The starting design is a 118-residue nanobody (VHH) modelled against the strands and loops of large ribosomal subunit protein uL24 from Myxococcota.

Target sequence: MAQRIKVGDEVIVISGVDKGKRGKVTRVLLDKNRVVVEGVNQVKRHLKATQAGPGGILEVEAPLSASNVMPVDPETGKPTRIKFQTKDGKKERIAKSGAALPTPQE

Starting design: ELQLVESGGGLVQAGGSLTVSCAASGFTISRYTMHWSRQAPGKERELVATISSSGRTNYADTVKGRFTISRDNAKNTLYLQMNSLKPEDTAMYYCARVMADDPITFYWGQGTQVTVSG

Folding the sequences together gives this model.
């Protein structure tokens, strides 16, 4: 499947308890069709001290299903479906407005 | 080749302040949860302070109000500002990145020693 959501994309959560939140994608887990979004799906993990790791409370932004987010159209600022097209051997993601989504930053 | 290199440790008198730094390479620190942990001799390693990718912070009760975690994304560097230091804060301080969250795993730096006297 062509990669719909890339690191650096602005996305909006479209379902679940975080519906309506916006944020930048910080990681993509292609093998599980999941993404990590800045400020979204924050969970606390209570760690018990072991030889493998420290004790304490760790707050992480846990992955969520990529199907629960939509990219933001850079022209309209609204959630958008995208189309793929190839131009000069490069695959582009095109928003409903016709605008290309920005090249992801590493 | 991930690297985390801590620096800035040293000897400081009780009540004093110290900032330790962690220079990161091989990844962008703002994209991951980062933390400082510490280990005193004969004790288990404990979380001290965490900063999520969104910038949310959390602190161990023993350091709340005295320690501040921060980052400078342009320098790809994590900081721990430690104020009002106590002899109990004496430990090796480690910078770490969360590698995965299910199960939770970490990449650790080599540590920098902080010694609080008096």
């Amino acid at each position: 499947m062509a990669q719909r959501i890339k690191v650096g994309d602005e996305v909006i959560v479209i379902s679940g308890v975080d519906k309506g939140k916006r944020g930048k994608v910080t990681r993509v887990l292609l093998d599980k069709n999941r993404v990590v979004v800045e400020g979204v799906n924050q969970v606390k993990r209570h760690l018990k001290a072991t030889q493998a790791g420290p004790g304490g409370i760790l707050e992480v932004e846990a992955p969520l299903s990529a199907s629960n987010v939509m990219p933001v159209d850079p022209e309209t600022g609204k959630p958008t479906r995208i189309k793929f097209q190839t131009k000069d051997g490069k695959k582009e993601r095109i928003a409903k407005s016709g605008a290309a989504l920005p090249t992801p930053q590493e | 080749e991930l690297q985390l290199v801590e620096s800035g440790g040293g000897l400081v008198q009780a009540g004093g302040s110290l900032t330790v730094s962690c220079a990161a390479s091989g990844f962008t620190i703002s994209r991951y949860t980062m933390h400082w942990s510490r280990q005193a001799p004969g004790k288990e390693r404990e979380l001290v302070a965490t900063i999520s990718s969104s910038g949310r912070t959390n602190y161990a009760d023993t350091v709340k109000g005295r320690f501040t975690i921060s980052r400078d994304n342009a320098k790809n560097t994590l900081y721990l500002q430690m104020n009002s230091l106590k002899p109990e804060d004496t430990a090796m301080y480690y910078c770490a990145r969360v590698m995965a969250d299910d199960p939770i795993t970490f990449y650790w730096g080599q540590g920098t020693q902080v010694t609080v006297s008096g």

All structures and outcomes here are computed predictions, not measurements. Numbering is sequential along each chain, not an antibody scheme, and residues are the binder's unless assigned to the target.

CDR1 rests on target Thr26 and Arg27, while CDR2 makes polar contacts with target Gln42, Glu59 and Glu61. In CDR3, Val98, Ile104 and Phe106 gather around target Leu58. Framework residues Arg45, Leu47 and Trp108 lie against target Pro54. Each trial mutates the incumbent, the best design so far, and is compared with it.

In trial 1, Y32W and N58F leave predicted target engagement comparable to that of the start. Trp32 rests on target Arg27 as tyrosine did. Phe58 lies against target Lys44 and Glu59, whereas asparagine only grazed the lysine. The added aromatic surface brings no evident benefit, and the pair is not kept.

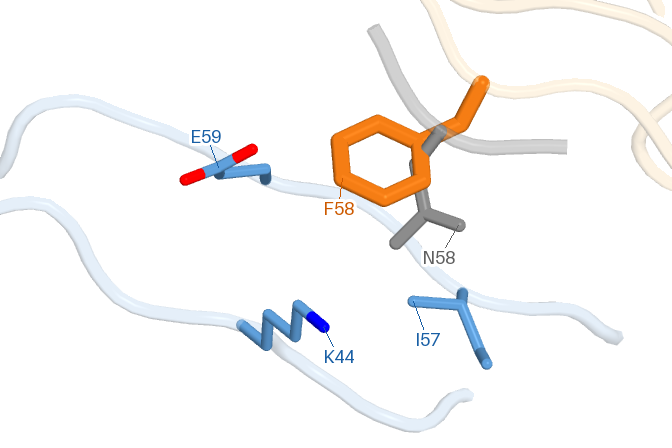
N58F beside target Lys44, Ile57 and Glu59, with the old side chain gray, the new one orange and target residues blue. Here and below, any dashes link polar atoms that lie close in one sampled model; the description keeps to bonds found in a majority of the models.

With T50V and F106N introduced in trial 2, predicted affinity falls sharply. Thr50 touched target Leu58, and Phe106 covered target Leu47, Pro54 and Leu58, but the variant cannot be placed reliably. A small polar amide probably suits this nonpolar patch poorly, although T50V may share the blame.

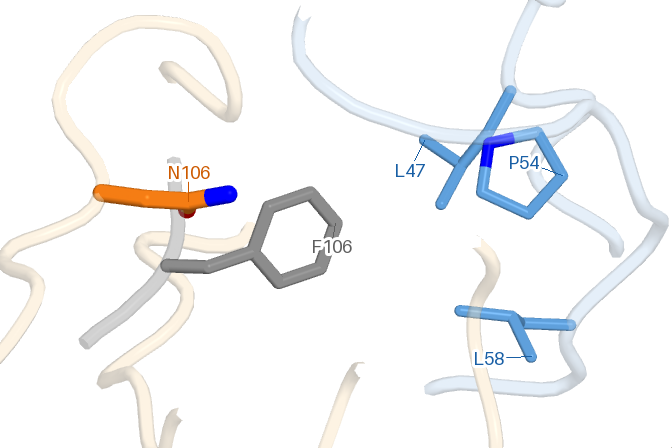
F106N with target Leu47, Pro54 and Leu58.

The computed binding call for S52L and A100Y in trial 3 is a gain. Ser52 only brushed target Gln42, Glu59 and Glu61; leucine settles against all of them and target Val60. Tyr100 grazes target Arg27, where alanine had no lasting contact, and Leu47 leaves target Ile57. Better filling at position 52 is a plausible cause, though neither mutation is tested alone. Both are carried forward.

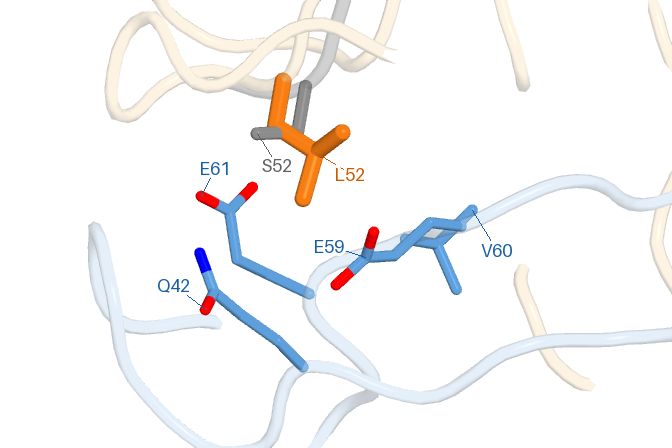
S52L with target Gln42, Glu59, Val60 and Glu61.

In trial 4, L52M is estimated to diminish binding. Methionine touches the same target residues as leucine, but Ser54 loses its hydrogen bonds to target Glu61. Tyr32 also leaves target Arg27, which gains a salt bridge with Asp101. The compact, branched leucine may seat CDR2 better than a flexible chain does.

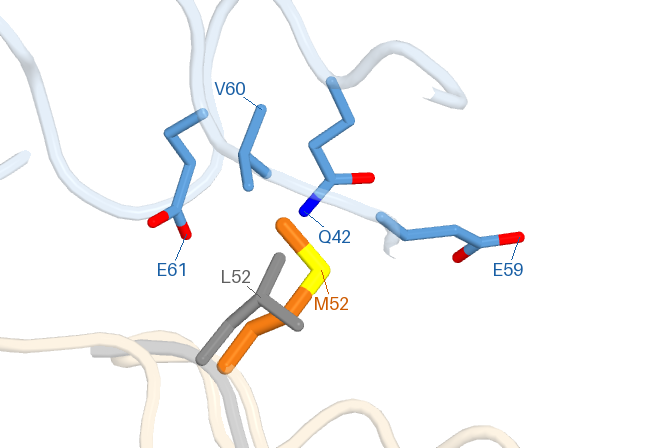
L52M with target Gln42, Glu59, Val60 and Glu61.

For F106R in trial 5, the direction of predicted binding is downward. The incumbent's Phe106 lies on target Gly53, Pro54 and Leu58, whereas arginine finds no stable partner, presumably because this patch offers nothing to its charge. New packing by Met99 and Tyr100 does not appear to compensate.

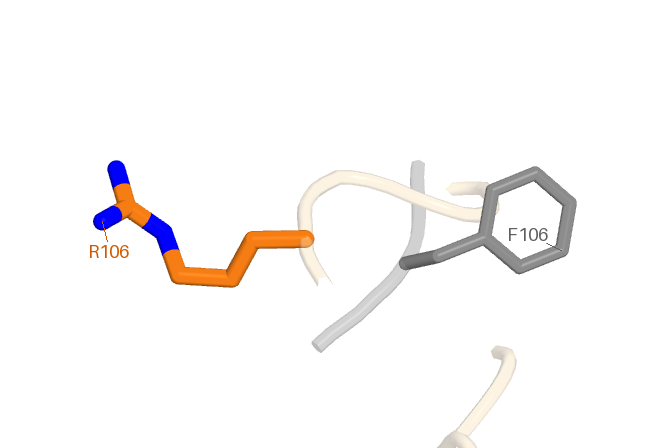
F106R, with the old binder laid onto the new pose and no target residue near enough to draw.

In trial 6, I104Q and F106R reduce predicted engagement relative to the incumbent. Gln104 trades isoleucine's packing on target Arg45 and Leu58 for a hydrogen bond to target Thr50. Arg106 is again unengaged, and Trp108 leaves target Pro54. Since F106R is unfavorable alone, the contribution of I104Q is unclear.

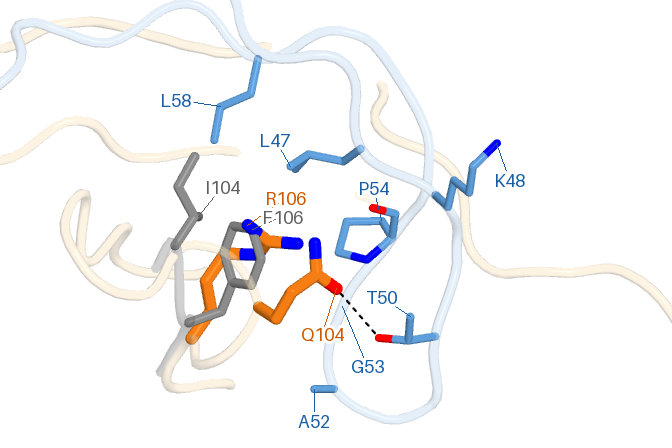
I104Q and F106R near target Thr50, Pro54 and Leu58, with the old binder laid onto the new pose.

With S54A and D101H in trial 7, modelled affinity holds steady. Ala54 gives up serine's side-chain hydrogen bonds to target Gln42 and Glu61, keeps the backbone bond to the latter and touches target Glu38. His101 retains aspartate's packing on target Ala62 and Pro63, reaches target Val60 and bonds to the backbone of target Glu61. Gains and losses may cancel, and the incumbent stands.

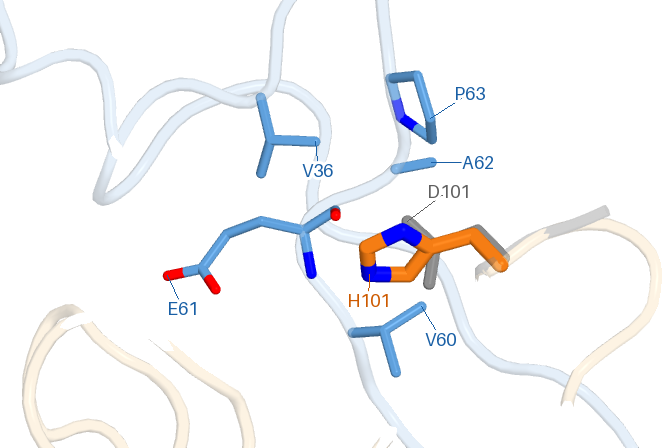
D101H with target Val60, Glu61, Ala62 and Pro63.

The predicted call for S53H in trial 8 is a loss. Histidine lies against target Thr26 and Glu61 and still hydrogen-bonds to the glutamate, but the backbone bonds from positions 53 and 54 to that residue disappear. The ring probably keeps the loop from approaching as closely as serine allows.

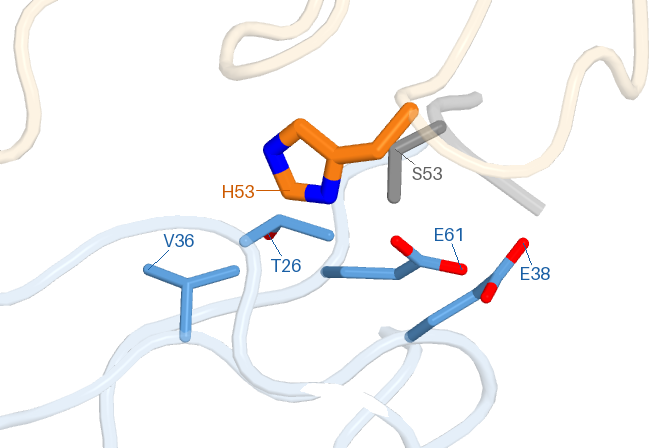
S53H with target Thr26, Val36, Glu38 and Glu61.

In trial 9, T33F and F106M are estimated to diminish binding greatly. Thr33 sat on target Val60 and Phe106 on the patch around target Pro54, but no dependable binding mode emerges for the variant. Crowding at position 33, loss of the ring at 106, or both could be responsible.

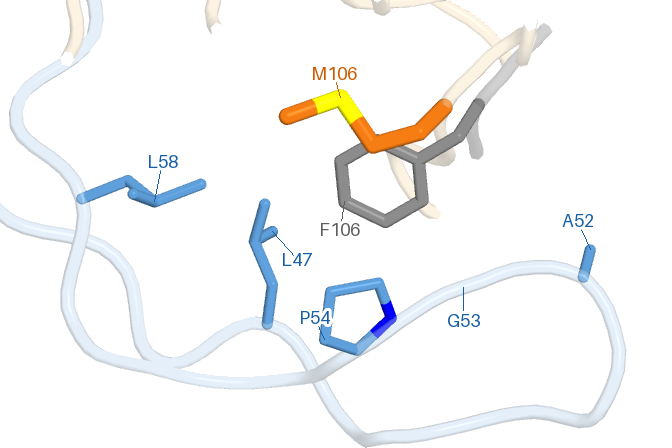
F106M with target Leu47, Gly53, Pro54 and Leu58.

For T50H and S54L in trial 10, predicted binding moves in neither direction. His50 keeps threonine's contact with target Leu58 and adds packing on target Glu59 and a hydrogen bond to its backbone. Leu54 exchanges serine's hydrogen bonds for contact with target Glu38 and Gly39. The trade appears even, and neither mutation is retained.

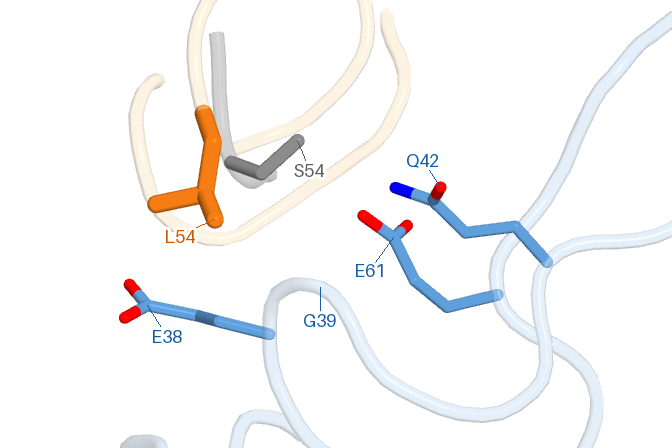
S54L with target Glu38, Gly39, Gln42 and Glu61.

In trial 11, L52W leaves predicted engagement far below the incumbent's. Leucine fitted against target Gln42 and Glu59 through Glu61, whereas the tryptophan variant has no trustworthy placement. The indole is probably too large for this space.

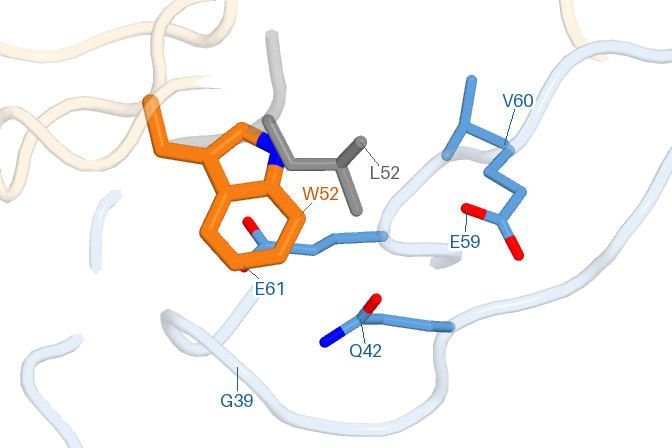
L52W with target Gln42, Glu59, Val60 and Glu61.

With Y32L introduced in trial 12, computed affinity drops steeply. Leucine does not maintain tyrosine's contact with target Arg27. Thr33 also leaves target Val60, and Ser54 loses its backbone bond to target Glu61. Tryptophan preserved the arginine contact in trial 1, suggesting that a flat aromatic face here helps position the neighboring loops.

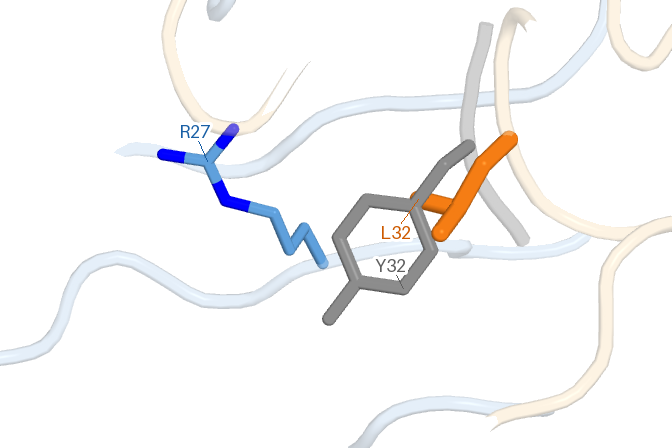
Y32L with target Arg27.

The modelled call for L52H and F106A in trial 13 is a large loss. His52 merely skims target Glu59, and Ala106 retains only target Leu58. The binder shifts, bringing His35 onto the target while Arg45 loses its backbone hydrogen bond to target Gly55. Stripping nonpolar packing from both sites probably lets it slide.

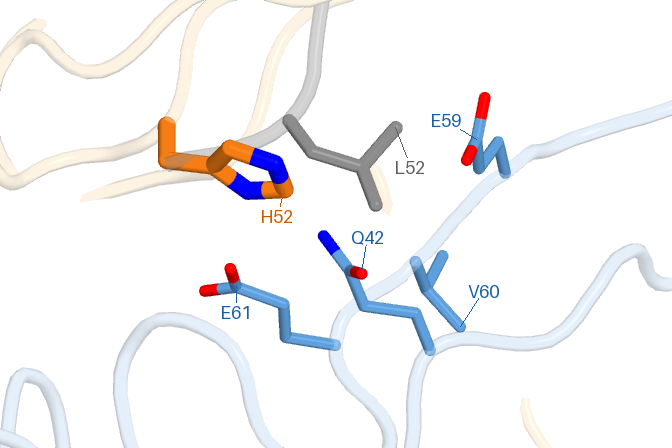
L52H with target Gln42, Glu59, Val60 and Glu61.

In trial 14, R31Y and P103G are estimated to boost binding. The incumbent's Arg31 touched only target Val7, while tyrosine also spans target Lys24 and Thr26. Position 103 makes no lasting contact before or after, but Tyr100 gains hydrogen bonds to target Arg27 and Arg45. Thr50 leaves target Leu58. A neutral ring may suit the lysine's surroundings, and glycine may let CDR3 relax, but the effects are not separated. Both mutations enter the incumbent.

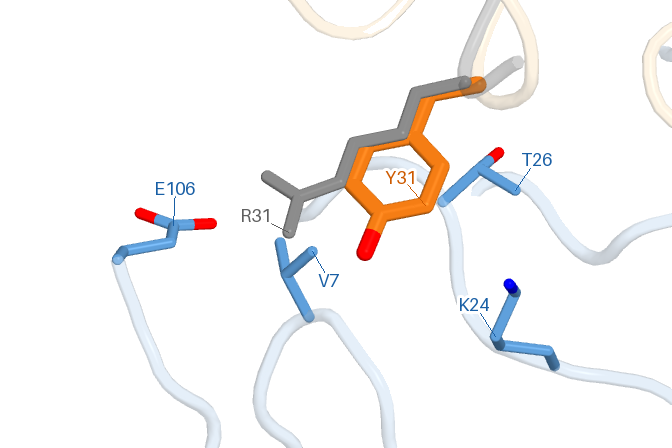
R31Y with target Val7, Lys24, Thr26 and Glu106.

For V98I and Y100W in trial 15, predicted binding moves downward. Ile98 touches target Leu58 as valine did. Trp100 adds packing on target Val43 and Arg45 but lacks tyrosine's hydrogen bond to that arginine, and Phe106 comes away from target Leu58. The extra bulk may disturb an already close fit.

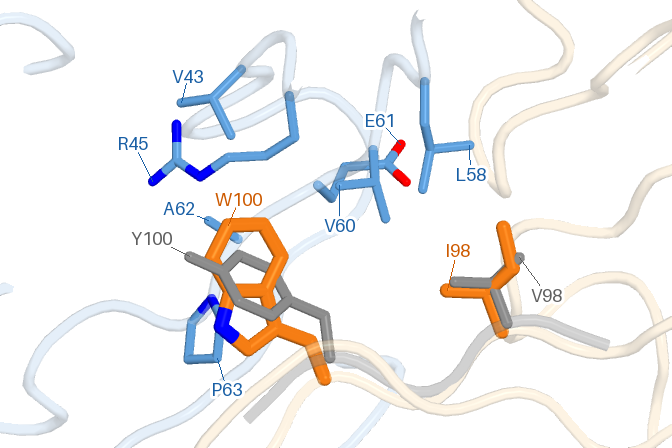
V98I and Y100W with target Val43, Arg45, Leu58 and Val60 through Pro63.

In trial 16, Y32P and Y100Q reduce predicted engagement. Gln100 reproduces tyrosine's contacts, including the hydrogen bond to target Arg45, while Pro32 loses touch with target Arg27. Val98 leaves target Leu58, and the binder's Arg45 loses its bond to target Gly55. Position 32 is the likelier cause, consistent with trial 12, although Y100Q may contribute.

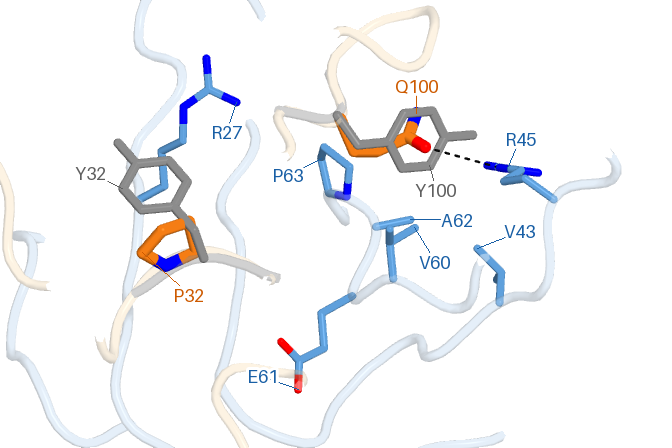
Y32P and Y100Q with target Arg27, Arg45 and Val60 through Pro63.

With M34T introduced in trial 17, predicted affinity rises. Neither methionine nor threonine makes sustained contact with the target, so any effect is presumably indirect. Neighboring Thr33 gains a hydrogen bond to target Glu61, and Trp108 bonds to the backbone of target Ala52 and meets target Gly53. The smaller residue may reseat CDR1, and it is kept.

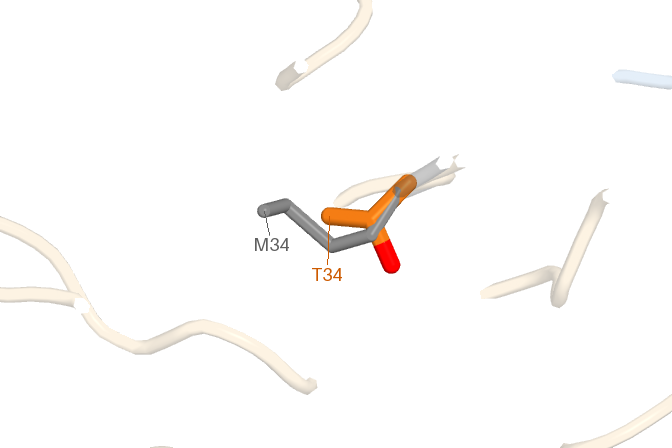
M34T, with no target residue near enough to draw.

The best design overall carries R31Y, M34T, S52L, A100Y and P103G. Its interface is modelled with confidence, and its predicted binding ranks far above that of the start.

Final design: ELQLVESGGGLVQAGGSLTVSCAASGFTISYYTTHWSRQAPGKERELVATILSSGRTNYADTVKGRFTISRDNAKNTLYLQMNSLKPEDTAMYYCARVMYDDGITFYWGQGTQVTVSG

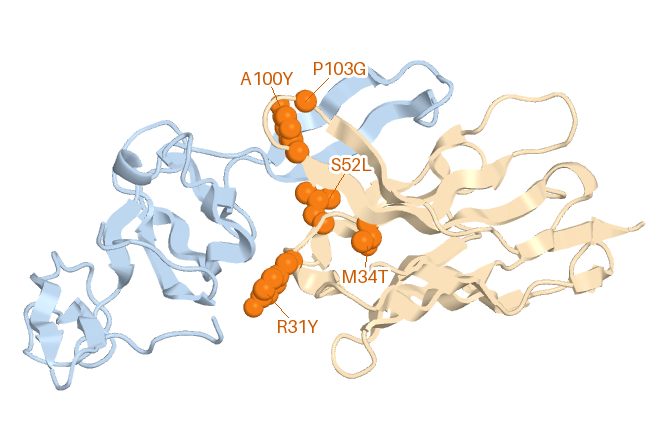
The final complex, with the target pale blue, the binder pale orange and side chains that differ from the start as orange spheres.

The predictions favor nonpolar cover for target Pro54 and Leu58, supplied by Phe106 with Leu47, Val98, Ile104 and Trp108, alongside framework backbone bonds to target Gly55. They also favor an aromatic residue at 32 against target Arg27, leucine at 52, and a small serine at 53 bonding to target Glu61. Tyrosines at 31 and 100 and glycine at 103 are supported only as parts of paired mutations, whereas threonine at 34 helps on its own, apparently from behind the interface. Positions 50, 54, 58 and 101 each tolerate a substitution in at least one pairing. The models disfavor replacing the rings at 32 and 106 with the nonaromatic residues tried, placing methionine or a ring at 52, and adding bulk at 53 or at 98 and 100 together.